A binder for this site on putative thioredoxin-2, from Pseudomonadota, had to solve two chemical problems at once: covering a tryptophan and its hydrophobic neighbours, and finding partners for the acidic side chains and backbone groups of the loops beside them. Every structure and every change in binding described here was computed, not measured.

The target sequence: MSSRSAVPPTVPEPDAPTSDNVWVICLCAQWCHQCRDLQPAFSMLRLQQPDVRWVWVDIEDHSEMVEALDIETFPTYMVVADDEVKVLAPGPTNTDVLNHFARMHASSRSGQGLNNPPLWAVFQAIRSWAQGT

The starting design, a 93-residue minibinder: QLRALRRLEERLPRSFRRILRRGARMSDEEFLEFMREMRRYFEEALRRGESPDELEDLFKDLVEYARLSGKMTEEVEAELMEIFRAIQRAKRA

Folding the sequences together gives this model.
């Protein structure tokens, strides 16, 4: 990306890009068929809900980033908002349900107790990786 | 496919070579039993204190082998998930 255009398209621009304030990270593995089935619909959600940073993490490709997590099944989601990890849990494979799940957790009260240093470090690693790509 | 097979043959006990070479010729039931044997092997290796990092590398080869076999049923996925969890617990210990 060498420069920004001074005159973008004449049509109205879509809503602003995903905010740094809310992240929904899907942790998935290649051996899980539910992950493979979900991935196209997850990509679609990025287009439909650009106010949220939707990130897909393949745990085989990024095992070092997620090593500290206790993952019982896939897909597993990390929702981050207000500088706090709101949830790390298995979650839905239906994107309408996932969108509601994510927004519910993102709006939950601060201080709900998941933001320990190892968990926060995992999010920071994922964020740094996602922003650098 | 051939690379995953060769890496598994090199790193697993020789007793697994015959079953590994069957690959896609296994029935779904035979492949599931093979995966259960693999799970037992990994769990025992971890119990004996073998390196979780080395076992993780072996596990990645097993996943590739299973994917290429065309035998990745829900039951096989469940076995692979348990191996993954066992390795992750050992790495955190």
């Amino acid at each position: 990306m060498s420069s920004r255009s001074a005159v973008p398209p004449t049509v109205p621009e879509p809503d602003a890009p995903t905010s740094d304030n809310v992240w929904v990270i899907c942790l998935c593995a290649q051996w899980c068929h539910q992950c493979r089935d979900l991935q196209p619909a997850f990509s679609m959600l990025r287009l439909q809900q650009p106010d949220v940073r939707w990130v897909w993490v393949d745990i085989e490709d990024h095992s070092e980033m997620v090593e500290a997590l206790d993952i019982e099944t896939f897909p597993t989601y990390m929702v981050v908002a207000d500088d706090e990890v709101k949830v790390l849990a298995p979650g839905p494979t239906n994107t309408d349900v996932l969108n509601h799940f994510a927004r519910m957790h993102a709006s939950s009260r601060s201080g709900q107790g998941l933001n320990n240093p190892p968990l926060w470090a995992v999010f920071q690693a994922i964020r740094s990786w996602a922003q650098g790509t | 496919q051939l690379r995953a097979l060769r890496r598994l043959e090199e790193r697993l006990p020789r007793s697994f070579r015959r079953i590994l070479r069957r690959g896609a010729r296994m029935s779904d039931e035979e492949f599931l039993e093979f995966m259960r044997e693999m799970r037992r092997y990994f769990e025992e290796a971890l119990r004996r204190g073998e390196s979780p990092d080395e076992l993780e590398d072996l596990f990645k080869d097993l996943v590739e082998y299973a994917r290429l076999s065309g035998k990745m049923t829900e039951e096989v996925e469940a076995e692979l998930m348990e191996i993954f969890r066992a390795i992750q617990r050992a790495k955190r210990a």

The binder met the target mainly through its fourth and fifth helices. Each round altered the current lead, which at first was the starting design.

Round 1 swapped glutamine 88 to tyrosine and arginine 92 to threonine, both on helix 5. Gln88 had only grazed the target's Val66 and Glu67, while Arg92 had touched Ala68, hydrogen-bonded to the Leu69 backbone and formed a salt bridge with Asp70. In silico, the pair lowered affinity sharply, and no reliable complex emerged. Threonine lacks arginine's reach and charge, a plausible cause, though the tyrosine may have contributed.

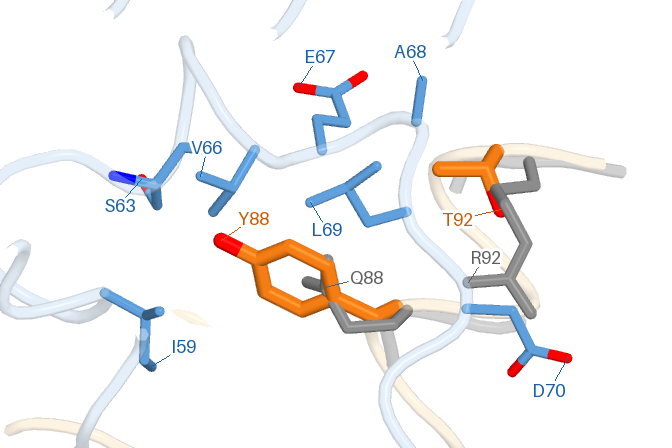
Arginine 92 to threonine and glutamine 88 to tyrosine near the target's Val66 to Asp70, with old side chains gray, new ones orange and target residues blue. In every panel, a dashed line is a polar contact in that particular model; the discussion ignores those that don't recur across predictions.

Round 2 changed phenylalanine 59 to tyrosine, on helix 4, and phenylalanine 84 to tryptophan, on helix 5. Both rings had rested on the target's Trp31, and Phe84 also on its Ile59 and Phe74. The prediction: a far worse binder, with no dependable pose. Either the added hydroxyl or the larger ring could have disturbed this hydrophobic cluster.

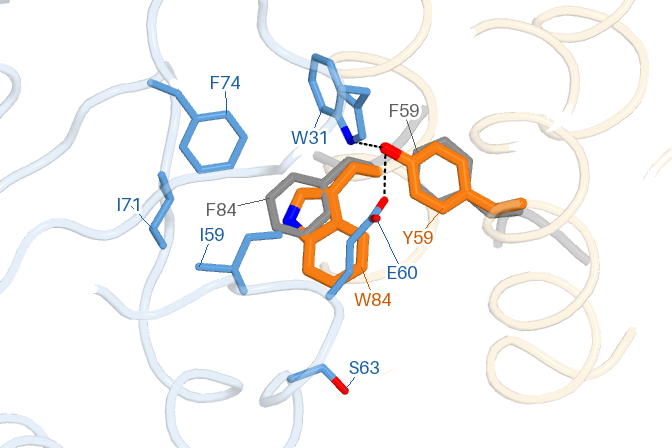
Phenylalanine 84 to tryptophan and phenylalanine 59 to tyrosine, with the target's Trp31, Ile59 and Phe74.

Round 3 combined phenylalanine 59 to leucine with lysine 91 to histidine. Phe59 had lain against the target's Trp31, and Lys91, on helix 5, had formed a salt bridge with its Glu67. The swaps greatly weakened modelled binding and left the placement uncertain. Losing an aromatic face, a positive charge or both might explain it.

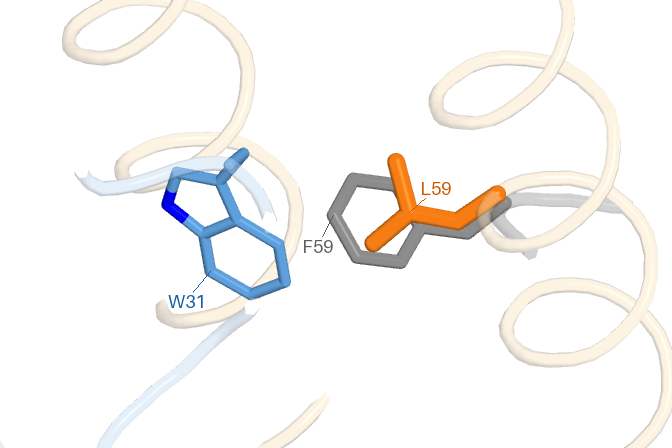
Phenylalanine 59 to leucine beside the target's Trp31.

Round 4 took phenylalanine 59 to alanine and glutamate 77 to alanine. Like Phe59, Glu77 on helix 5 had touched the target's Trp31; it had also contacted Cys32, hydrogen-bonded to the side chain and backbone of His33, and paired with Arg36. Computed affinity fell steeply, and no convincing complex formed. Two methyl groups presumably could not replace so much packing and hydrogen bonding.

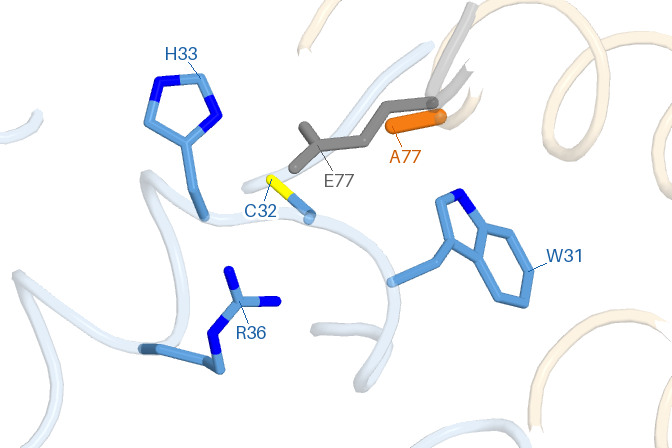
Glutamate 77 to alanine, with the target's Trp31, Cys32, His33 and Arg36.

Round 5 tried glutamate 56 to arginine and glutamate 77 to tyrosine. Glu56, on helix 4, had just brushed the target's Ser63, while Glu77 had engaged Trp31 through His33 and Arg36. The forecast: essentially no change in binding, so the lead stayed. Arg56 only skimmed the target's Glu60 and Ser63. Tyr77 gave up His33 and Arg36 but still packed against Trp31 and Cys32, and hydrogen-bonded to Thr73 and the Phe74 backbone. One set of polar contacts had apparently stood in for another.

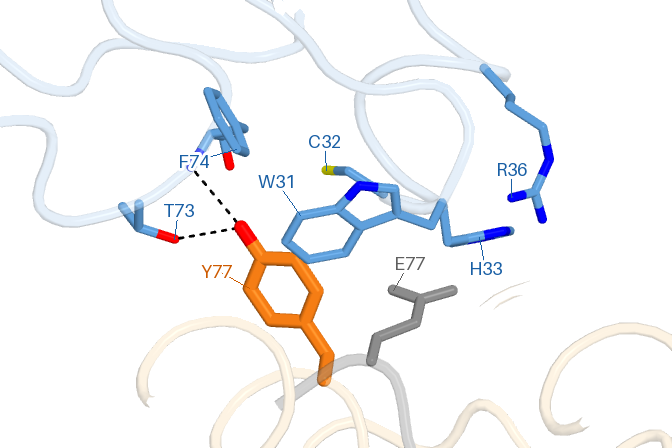
Glutamate 77 to tyrosine among the target's Trp31, His33, Thr73 and Phe74.

Round 6 swapped alanine 4 to isoleucine and valine 63 to alanine. Ala4, on helix 1, had no lasting contact with the target, and Val63, on helix 4, had touched Trp31. The pair improved predicted binding and became the current lead. Ile4 stayed clear of the target and Ala63 still met Trp31. Elsewhere, the binder's Arg67 reached the target's Gln30, and its Arg85 hydrogen-bonded to the target's Glu72 backbone. The smaller side chain may have let the helices settle closer, although an effect of Ile4 on the fold could not be excluded.

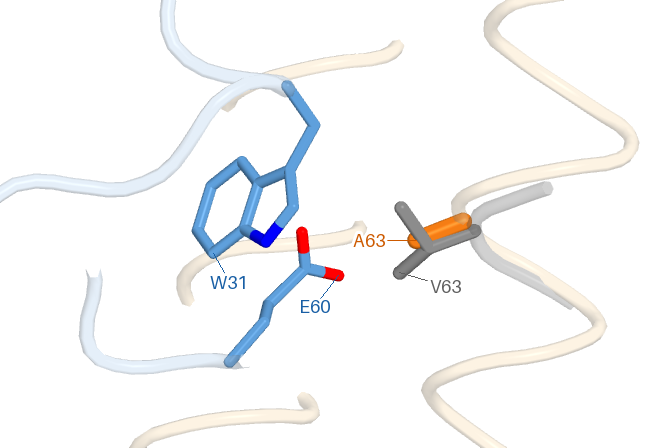
Valine 63 to alanine near the target's Trp31 and Glu60.

Round 7 made a single swap, glutamate 77 to leucine. In this lead, Glu77 had packed against the target's Trp31, Cys32 and His33 and hydrogen-bonded to the His33 backbone. In silico, affinity dropped sharply, with no trustworthy pose. Leucine's side chain cannot hydrogen-bond as those of glutamate and tyrosine can, which suggested that packing alone was insufficient here.

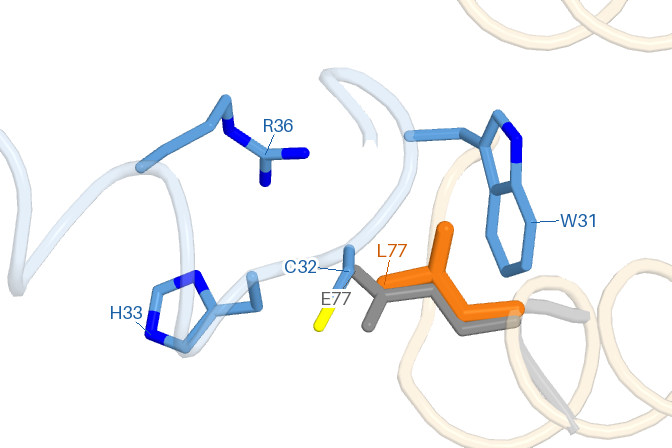
Glutamate 77 to leucine, with the target's Trp31, Cys32, His33 and Arg36.

Round 8 changed arginine 67 to serine and arginine 92 to methionine. The binder's Arg67, on helix 4, had leaned on the target's Gln30 and Trp31, and Arg92 had bonded to its Asp70 and Leu69 backbone. The computed result: a much worse binder that could not be placed with confidence. Removing two positive charges facing an acidic site was probably costly, but their shares could not be separated.

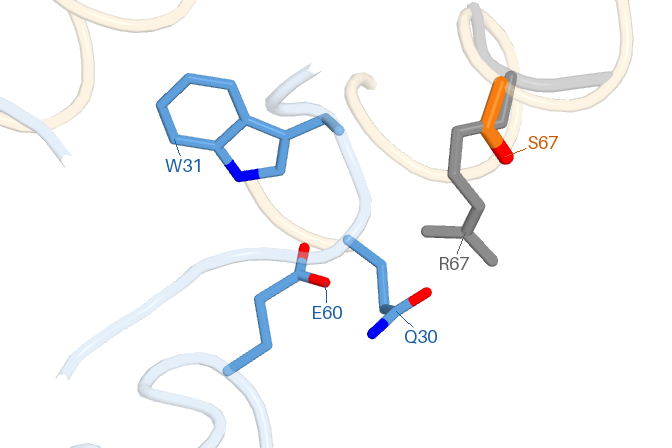
Arginine 67 to serine near the target's Gln30, Trp31 and Glu60.

Round 9 paired glutamate 77 to isoleucine with leucine 80 to glutamate. Both old residues had touched the target's Trp31, and Glu77 had also held Cys32 and His33. The swaps severely weakened predicted binding, leaving no settled pose. Moving the carboxylate a turn along helix 5 may have both removed a hydrogen bond and pressed a charge against the indole ring.

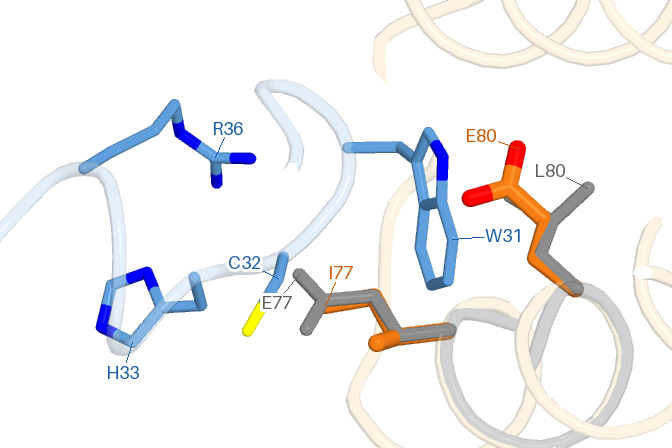
Glutamate 77 to isoleucine and leucine 80 to glutamate around the target's Trp31 and His33.

Round 10 swapped glutamate 77 to methionine and arginine 92 to tyrosine. These residues had hydrogen-bonded to the target's backbone at His33 and Leu69 respectively, and Arg92 had paired with Asp70. Modelled affinity was far lower, and no credible complex appeared. Methionine lacks the carboxylate and tyrosine the positive charge, so both ends of the interface may have loosened.

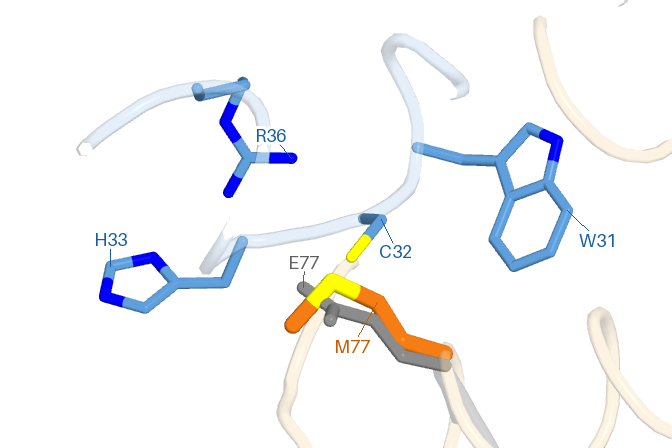
Glutamate 77 to methionine, with the target's Trp31, Cys32, His33 and Arg36.

Round 11 changed only methionine 72 to leucine, in the loop between helices 4 and 5, where the methionine had touched the target's Trp31. The prediction: a better binder, which became the current lead. Leu72 kept that contact, while the binder's Arg92 gained the target's Ala68 and its Arg67 lost Gln30. The contacts offered no clear explanation, though a less flexible side chain may have fitted the indole more snugly.

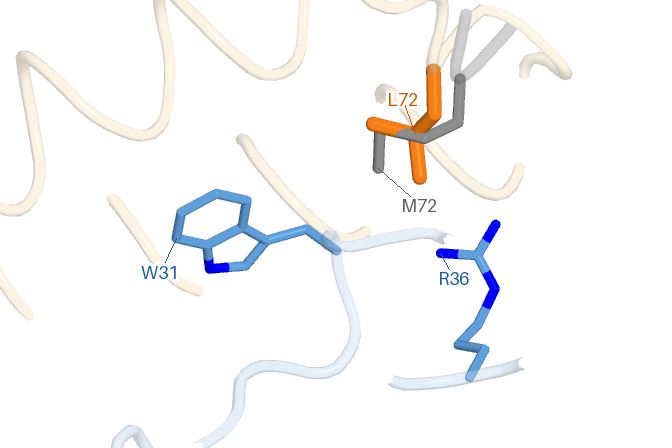
Methionine 72 to leucine near the target's Trp31 and Arg36.

Round 12 returned leucine 72 to methionine and swapped methionine 81 to leucine. Leu72 had touched the target's Trp31, and Met81, on helix 5, had spanned Trp31 and the stretch from Ile71 to Phe74. Together they greatly weakened computed binding. Met72 still met Trp31, but Leu81 kept only Trp31, Thr73 and Phe74. Its shorter reach probably added to the cost of undoing the previous swap.

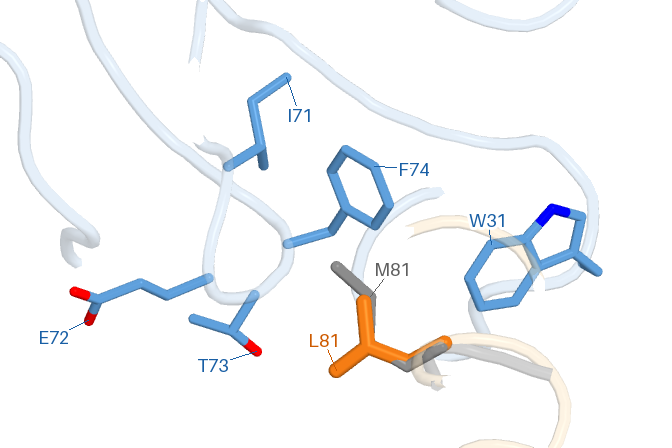
Methionine 81 to leucine, with the target's Trp31 and Ile71 to Phe74.

Round 13 combined phenylalanine 84 to tryptophan with glutamine 88 to methionine. Phe84 had contacted the target's Trp31, Ile59 and Phe74, and Gln88 had lightly touched Val66 and Glu67. In silico, the pair raised affinity, and it became the current lead. Trp84 retained the target's Trp31 and Ile59, and Met88 packed against its Glu67. The binder's Arg85 traded its backbone hydrogen bond for a salt bridge with Asp70, Arg92 bonded to the Glu67 backbone, and Met81 lost Thr73. Extra hydrophobic bulk may have reseated helix 5, though neither swap could be credited alone. Tolerance of Trp84 here cast suspicion on Tyr59 in round 2, albeit in a different background.

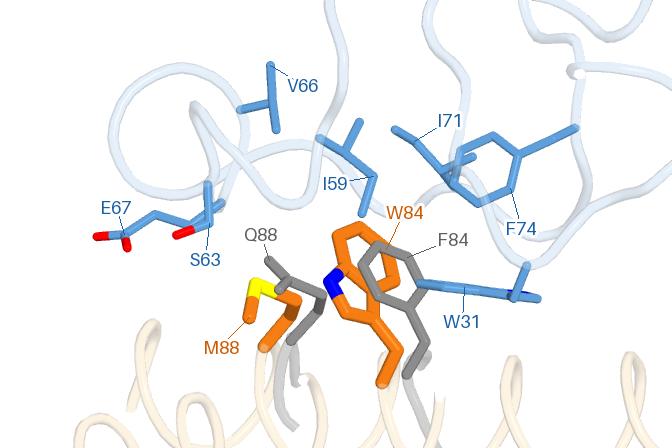
Phenylalanine 84 to tryptophan and glutamine 88 to methionine, with the target's Trp31, Ile59, Glu67 and Phe74.

Round 14 tried methionine 81 to arginine. Met81 had been lying against the target's Ile71, Glu72 and Phe74. The forecast: a worse binder. Arg81 touched Trp31, Glu72 and Thr73 and hydrogen-bonded to the Glu72 backbone, but left Ile71 and Phe74. The new bond evidently did not repay the lost hydrophobic packing. Leucine had also missed Ile71, hinting that this spot suited a long nonpolar chain.

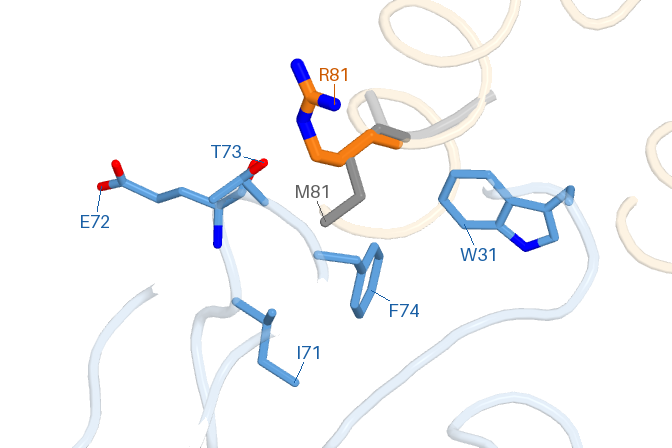
Methionine 81 to arginine, with the target's Trp31 and Ile71 to Phe74.

Round 15 swapped phenylalanine 59 to glutamate, replacing a ring that had packed against the target's Trp31. This drastically weakened predicted binding, and no reliable pose remained. Together with the tyrosine, leucine and alanine variants, each confounded by a second swap, it suggested a need for a nonpolar aromatic ring.

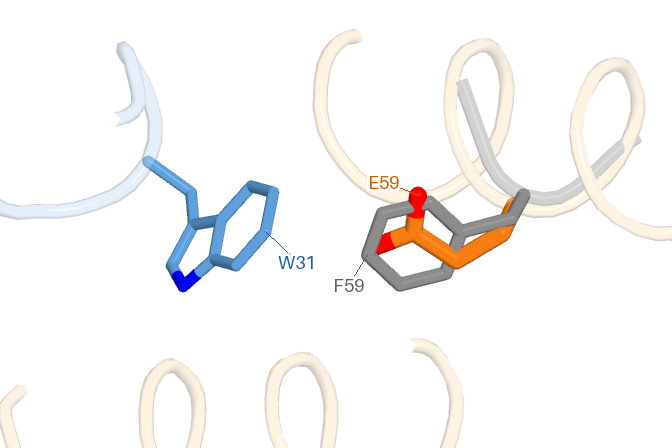
Phenylalanine 59 to glutamate beside the target's Trp31.

Round 16 changed aspartate 61 to tyrosine and tryptophan 84 to tyrosine. Asp61, on helix 4, had made no persistent contact with the target, and Trp84 had touched its Trp31 and Ile59. Computed affinity fell. Tyr61 stayed off the target, while Tyr84 kept both partners and added Phe74; the binder's Met81 regained Thr73, and its Lys91 hydrogen-bonded to Ser63. These added contacts did not explain the decline. A hydroxyl among hydrophobic residues, or an effect of Tyr61 on the fold, might have been responsible.

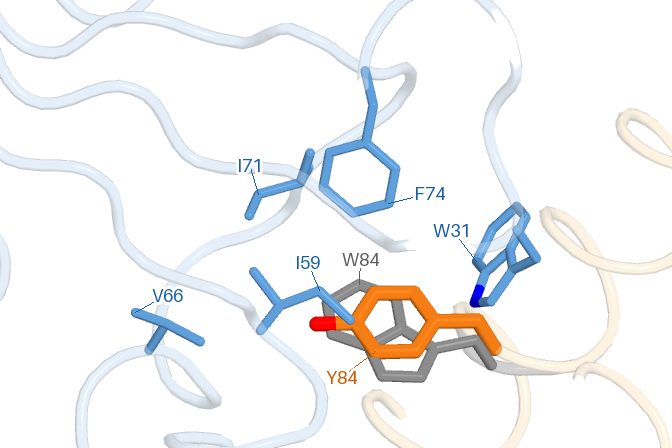
Tryptophan 84 to tyrosine among the target's Trp31, Ile59, Val66, Ile71 and Phe74.

The best design overall was the lead from round 13, carrying Ile4, Ala63, Leu72, Trp84 and Met88. It was predicted to bind far better than the start, with a confidently modelled interface.

Its sequence: QLRILRRLEERLPRSFRRILRRGARMSDEEFLEFMREMRRYFEEALRRGESPDELEDLFKDLAEYARLSGKLTEEVEAELMEIWRAIMRAKRA

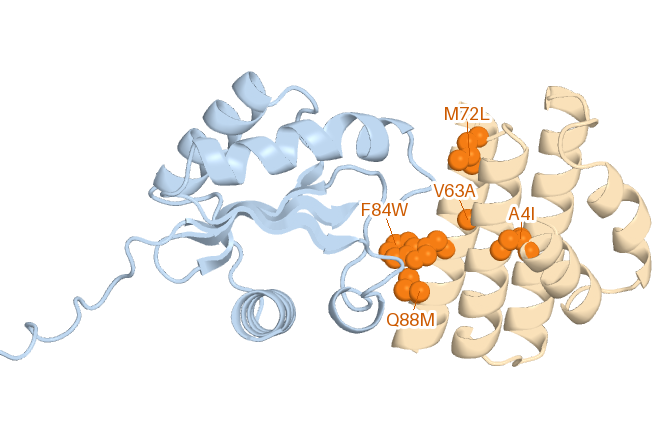
The final complex, with the target pale blue, the binder pale orange and side chains that differ from the start as orange spheres.

The predictions favored a binder that enclosed the target's Trp31 in nonpolar side chains: phenylalanine at binder position 59, leucine at 72 and 80 and, on the evidence of paired swaps, a small residue at 63 and tryptophan at 84. They favored methionine at 81, against the target's Ile71 and Phe74, and accommodated another at 88. Position 77 appeared to need a hydrogen-bonding side chain, either glutamate toward His33 or possibly tyrosine toward Thr73 and the Phe74 backbone. Arg85, Lys91 and Arg92 complemented the target's acidic loop around Glu67 and Asp70, although none was tested alone. The changes to avoid, by these predictions, were charge at 59 or 81 and probably 80, a purely hydrophobic residue at 77, and probably any loss of the positive charges at the end of helix 5.